Interviewer: The target is a DUF2059 domain-containing protein from Flavobacterium: MKKKLLIMSMLFGVFSFSNAQSIGDLTKSANSTASKAASAATNSFDVAGIANQVMGLLSPKLKLSESQKPLVNSLVNELLNKKKNILPTAVSDKAGYASKMTAIRDLFPAKMKKIIKPEQYTALLGLLPKSASSPSVLTKMLY

The starting design is a 91-residue minibinder: QNEELDERVEKALEAIEEMIETFEQLEFLLDASEEEAIIEDLESLAEMLVRFMMNNGGRLSPRIKRKLRRKIRRIFRFIRRLMRRRRRRNQ

Where do they meet?

Designer: Binder helices 1 and 2 lie along an alanine-rich helical stretch of the target, roughly A20 to S44. Helix 1 also reaches target residues near K94 and K140. All structures and outcomes here are computed, not measured.

Interviewer: Are the binder mutations E34S, D41V and F52K likely to reinforce the interaction?

Designer: No, they likely undermine it severely. Originally, E34 hydrogen-bonds to target S44, D41 forms a salt bridge with target K36, and F52 rests against target I23. This candidate cannot be placed reliably, so the cause is unresolved.

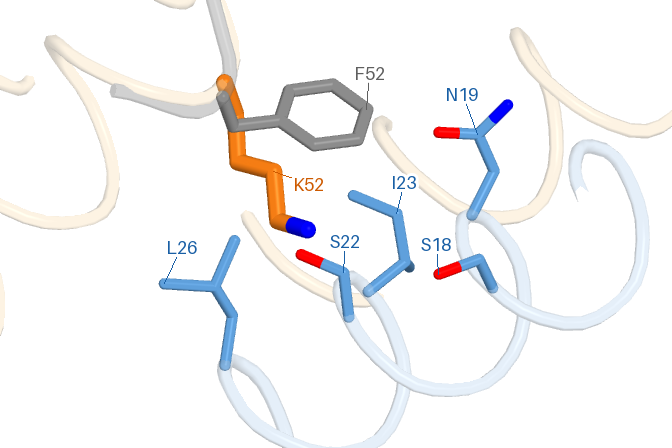
F52K is overlaid on the earlier pose near target S22, I23 and L26, with the old side chain gray, the new orange and target residues blue. Here and below, any dashes link polar atoms that lie close in one sampled model; a bond that most other predictions lack is treated as absent in the text.

Interviewer: Are E18G, T22V and F28H bad news for binding?

Designer: No, they are predicted to be very good news, and become the running best. G18 loses a backbone hydrogen bond to target K94, but the more hydrophobic V22 adds target V91 and K94 to its contact with A34. Position 28 leaves target S133 to P135 for T139, K140 and Y143, with histidine hydrogen-bonding to target K83 and the T139 backbone. No single mutation can take the credit.

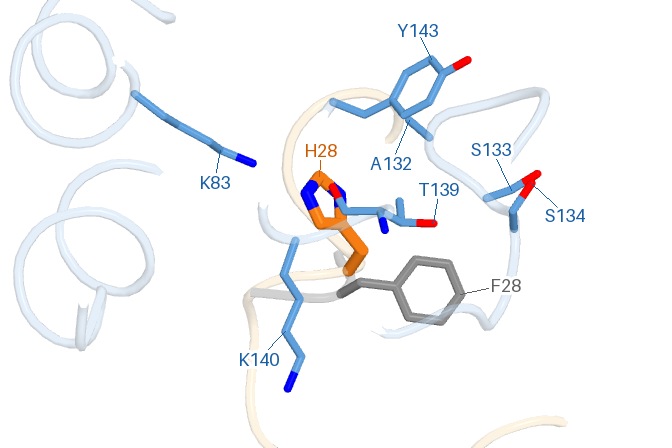
F28H is shown with target K83, S133, T139, K140 and Y143.

Interviewer: Does A15H raise, lower or preserve binding?

Designer: It lowers predicted binding. Histidine touches target T27 as alanine does, but binder A12 loses target I23 and binder E21 loses target K94. The ring may be too bulky here.

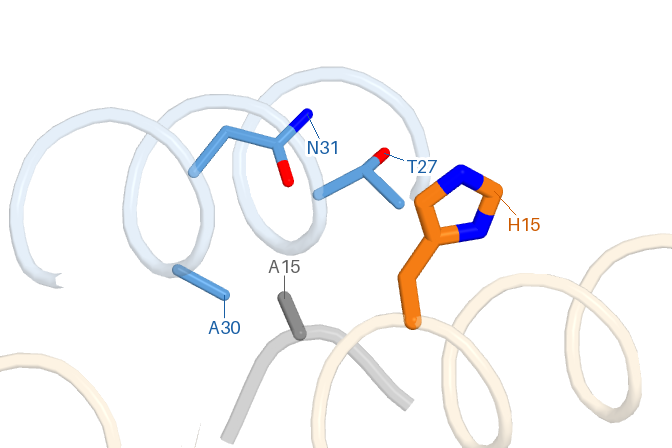
A15H is shown with target T27, A30 and N31.

Interviewer: Would R8G, I16M and M19I be a step backward?

Designer: Yes, modelled binding worsens. Glycine surrenders most of arginine's contact with target I23. M16 reaches target L26, and I19 keeps methionine's partners, target A30, T33 and A34, but binder F23 loses target T33 and A37. The lost packing may outweigh the gains.

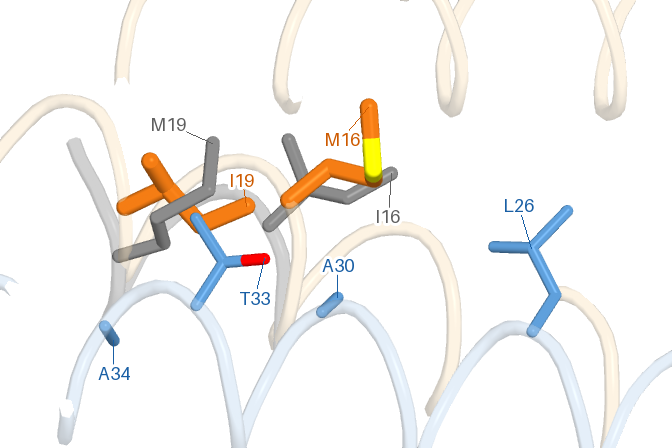
M19I and I16M are shown with target L26, A30, T33 and A34.

Interviewer: Is A37S likely to reinforce the interaction?

Designer: No, it likely leaves it as is. Alanine has no consistent partner, while serine hydrogen-bonds to target K36, perhaps gaining little because water serves lysine equally well.

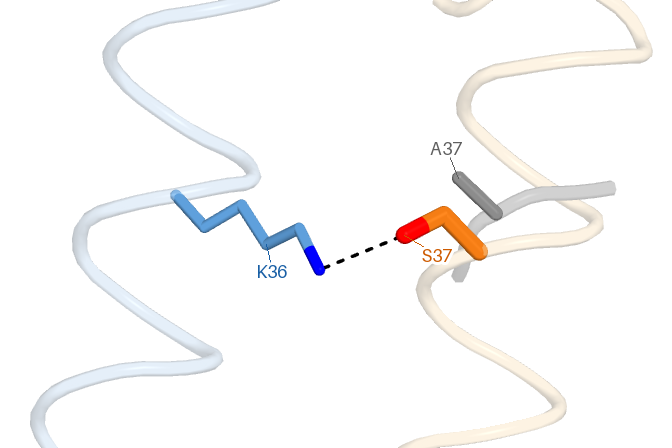
A37S is shown with target K36.

Interviewer: Is A12L bad news?

Designer: Neither good nor bad, the predictions say. Position 12 exchanges target I23 for L26 and T27, while binder V9, A15 and M48 each lose a contact. This looks like an even trade.

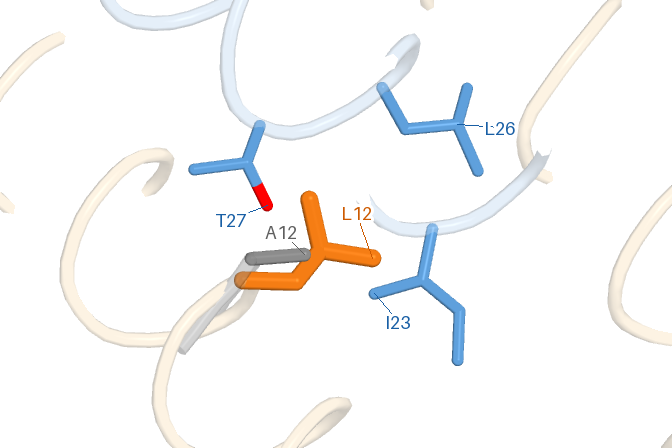
A12L is shown with target I23, L26 and T27.

Interviewer: Does R59Q raise, lower or preserve binding?

Designer: It is predicted to preserve it. Arginine makes no lasting contact and glutamine only grazes target N19, so this end of helix 2 seems peripheral.

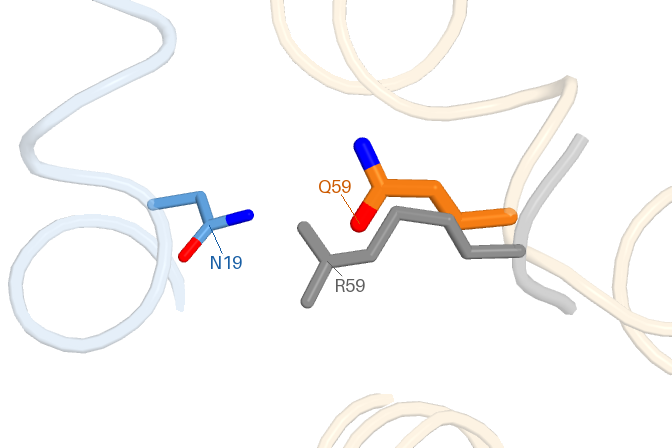
R59Q is shown with target N19.

Interviewer: Would A15Y be a step backward?

Designer: Yes, modelled binding worsens sharply. Tyrosine keeps target T27 and adds N31, yet the contacts with target I23 and K94 lost with histidine disappear again. A large side chain here probably disturbs how helix 1 sits.

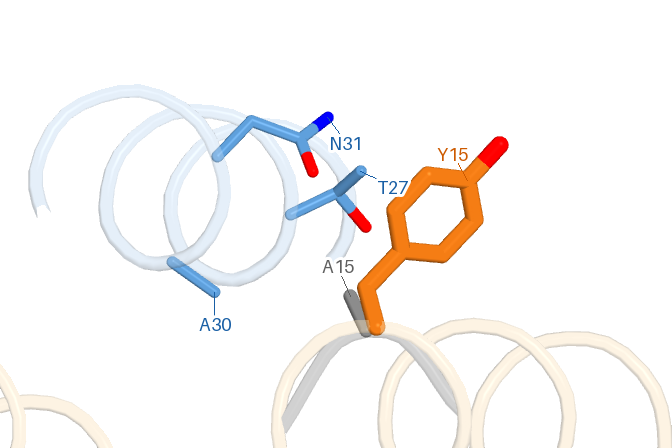
A15Y is shown with target T27, A30 and N31.

Interviewer: Is E24Y likely to reinforce the interaction?

Designer: No, it likely changes little. Both side chains merely brush target A132, leaving the ring almost nothing to cover.

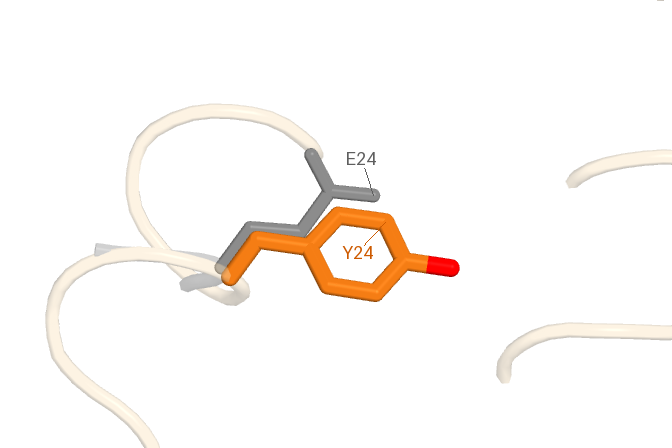
E24Y is shown with no target residue close enough to draw.

Interviewer: Are A12M, Q25F and E34K bad news?

Designer: Yes, very bad news for predicted binding. M12 adds target L26 to I23, and F25 adds target K94 to Y97, while binder E21 and V22 lose that lysine. K34 still touches target A40, but reverses a charge beside a lysine-bearing helix. Repulsion is possible, though no mutation is isolated.

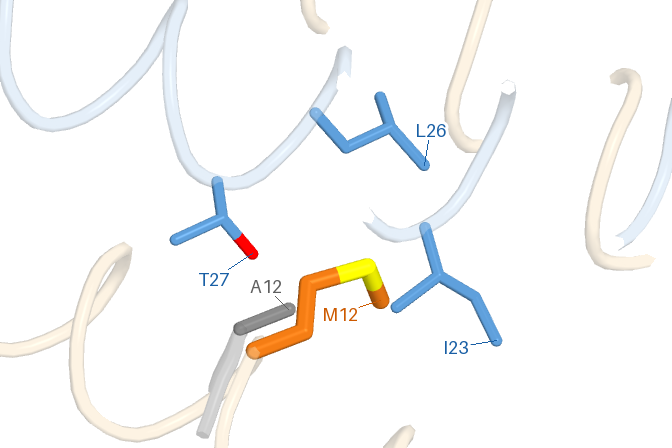
A12M is shown with target I23, L26 and T27.

Interviewer: Do A15R, Q25H and E34D raise, lower or preserve binding?

Designer: They greatly lower predicted binding. R15 stays against target T27, and D34 keeps target A40 and adds a hydrogen bond to S44, but H25 and binder L26 both lose target Y97. That loss and crowding at position 15 are plausible causes.

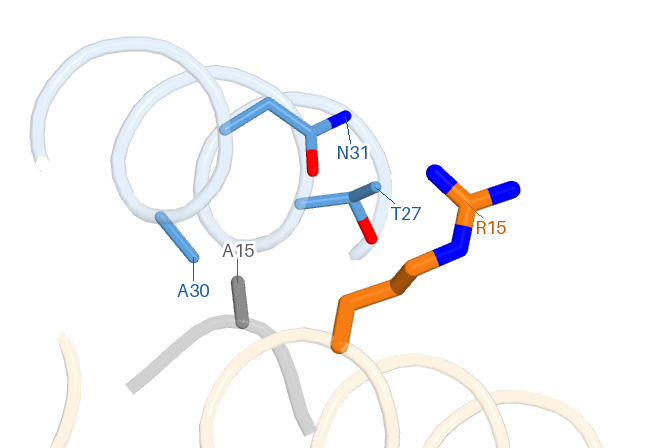
A15R is shown with target T27, A30 and N31.

Interviewer: Would L26M, F52N and N55Q be a step backward?

Designer: Yes, modelled binding worsens. Methionine keeps target A41 and Y97 and gains L87, but loses A38 and A90. Small, polar N52 keeps target L26 but loses I23. Position 55 has no regular partner either way. Poorer hydrophobic packing may be responsible.

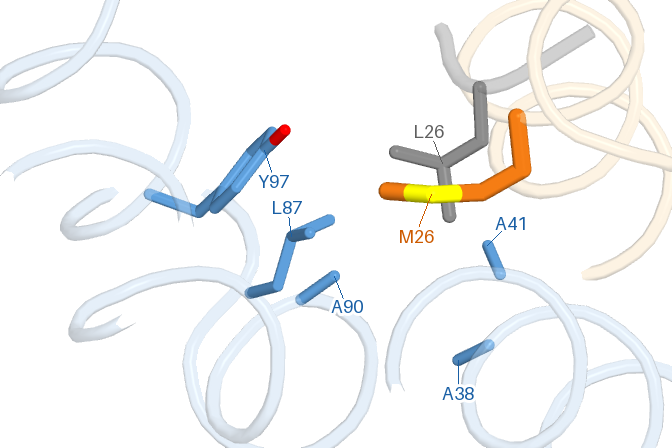
L26M is shown with target A38, A41, L87, A90 and Y97.

Interviewer: Are A15L, D41W and M48Y likely to reinforce the interaction?

Designer: No, they likely undermine it badly. They enlarge side chains facing target T27, K36 and L26, respectively, and remove the D41 salt bridge. Crowding is conceivable, but there is no trustworthy pose to confirm it.

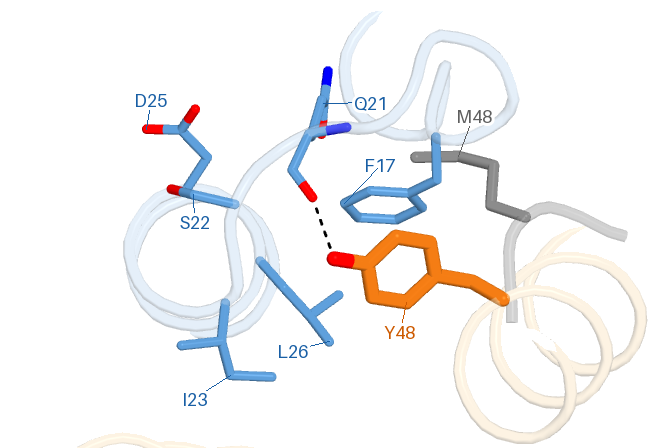
M48Y is shown with target S22, I23, D25 and L26.

Interviewer: Is H28V bad news?

Designer: Yes, the predictions say so. Valine still touches target T139 and K140, but loses Y143 and both hydrogen bonds. This lone mutation suggests that histidine's polar ring matters.

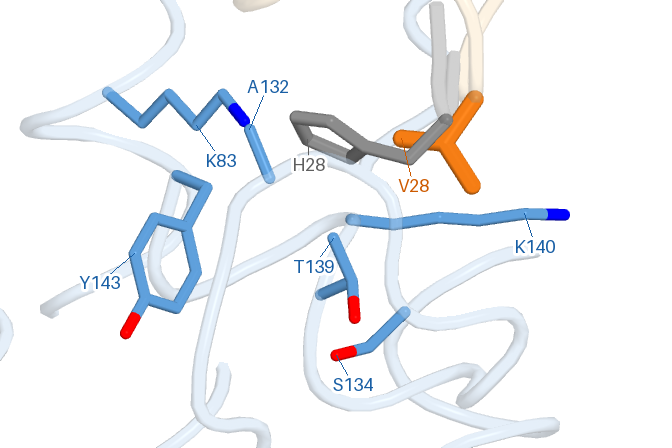
H28V is shown with target K83, T139, K140 and Y143.

Interviewer: Do R8Y, Q25N and R81K raise, lower or preserve binding?

Designer: They preserve predicted binding. Y8 keeps target I23 and adds A20, N25 keeps target Y97, and K81 hydrogen-bonds to target S133 where arginine has no stable partner. The existing packing largely survives, and the additions bring no clear net benefit.

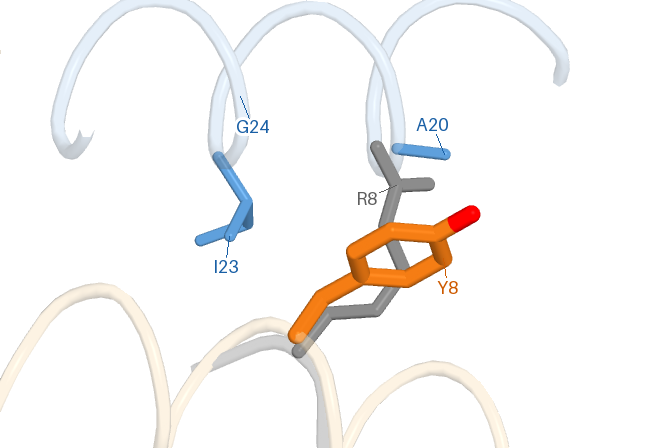
R8Y is shown with target A20, I23 and G24.

Interviewer: Would F78L be a step backward?

Designer: No, it is a predicted step forward and becomes the running best. Neither side chain at this helix 3 position has a lasting target contact. Binder L30 and L42 gain target A37 and T33, respectively, while some contacts with target I23 and K94 disappear. The binder's helices may settle differently, but the contacts don't clearly explain the gain.

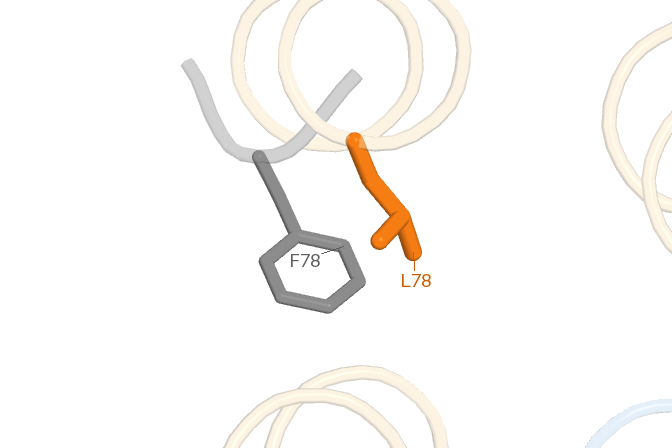
F78L is shown with no target residue close enough to draw.

Interviewer: Which candidate is best overall?

Designer: That last one, carrying E18G, T22V, F28H and F78L. It is predicted to bind far better than the start, with a confidently modelled interface: QNEELDERVEKALEAIEGMIEVFEQLEHLLDASEEEAIIEDLESLAEMLVRFMMNNGGRLSPRIKRKLRRKIRRIFRLIRRLMRRRRRRNQ

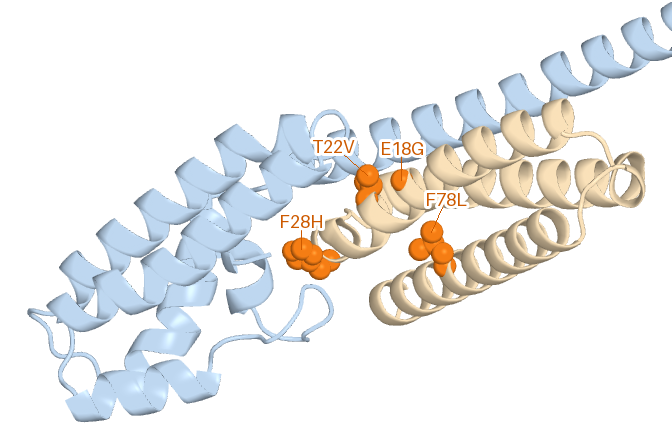
The final complex is shown with the target pale blue, the binder pale orange and side chains differing from the start as orange spheres.

Interviewer: What does this target want from a binder?

Designer: The predictions favor a broad hydrophobic face. Binder M19, V22, F23, L26 and L29 cover the target from A30 to F45, with V22 also reaching target V91 and L26 reaching target Y97. Binder L45, M48, L49 and F52 surround target L26.

They also favor a few polar partners: histidine at 28 by target T139, K140 and Y143, and, less certainly, acidic D41 against target K36. Positions 8 and 25 seem to suit side chains that stay in touch with target I23 and Y97, respectively.

They favor keeping alanine at 15, since every candidate with something larger there fares worse, and avoiding valine at 28. Small or charged replacements for F52 are suspect, though seen only in combinations. Extra peripheral contacts offer little, whereas a smaller hydrophobic residue at 78, away from the interface, is predicted to help.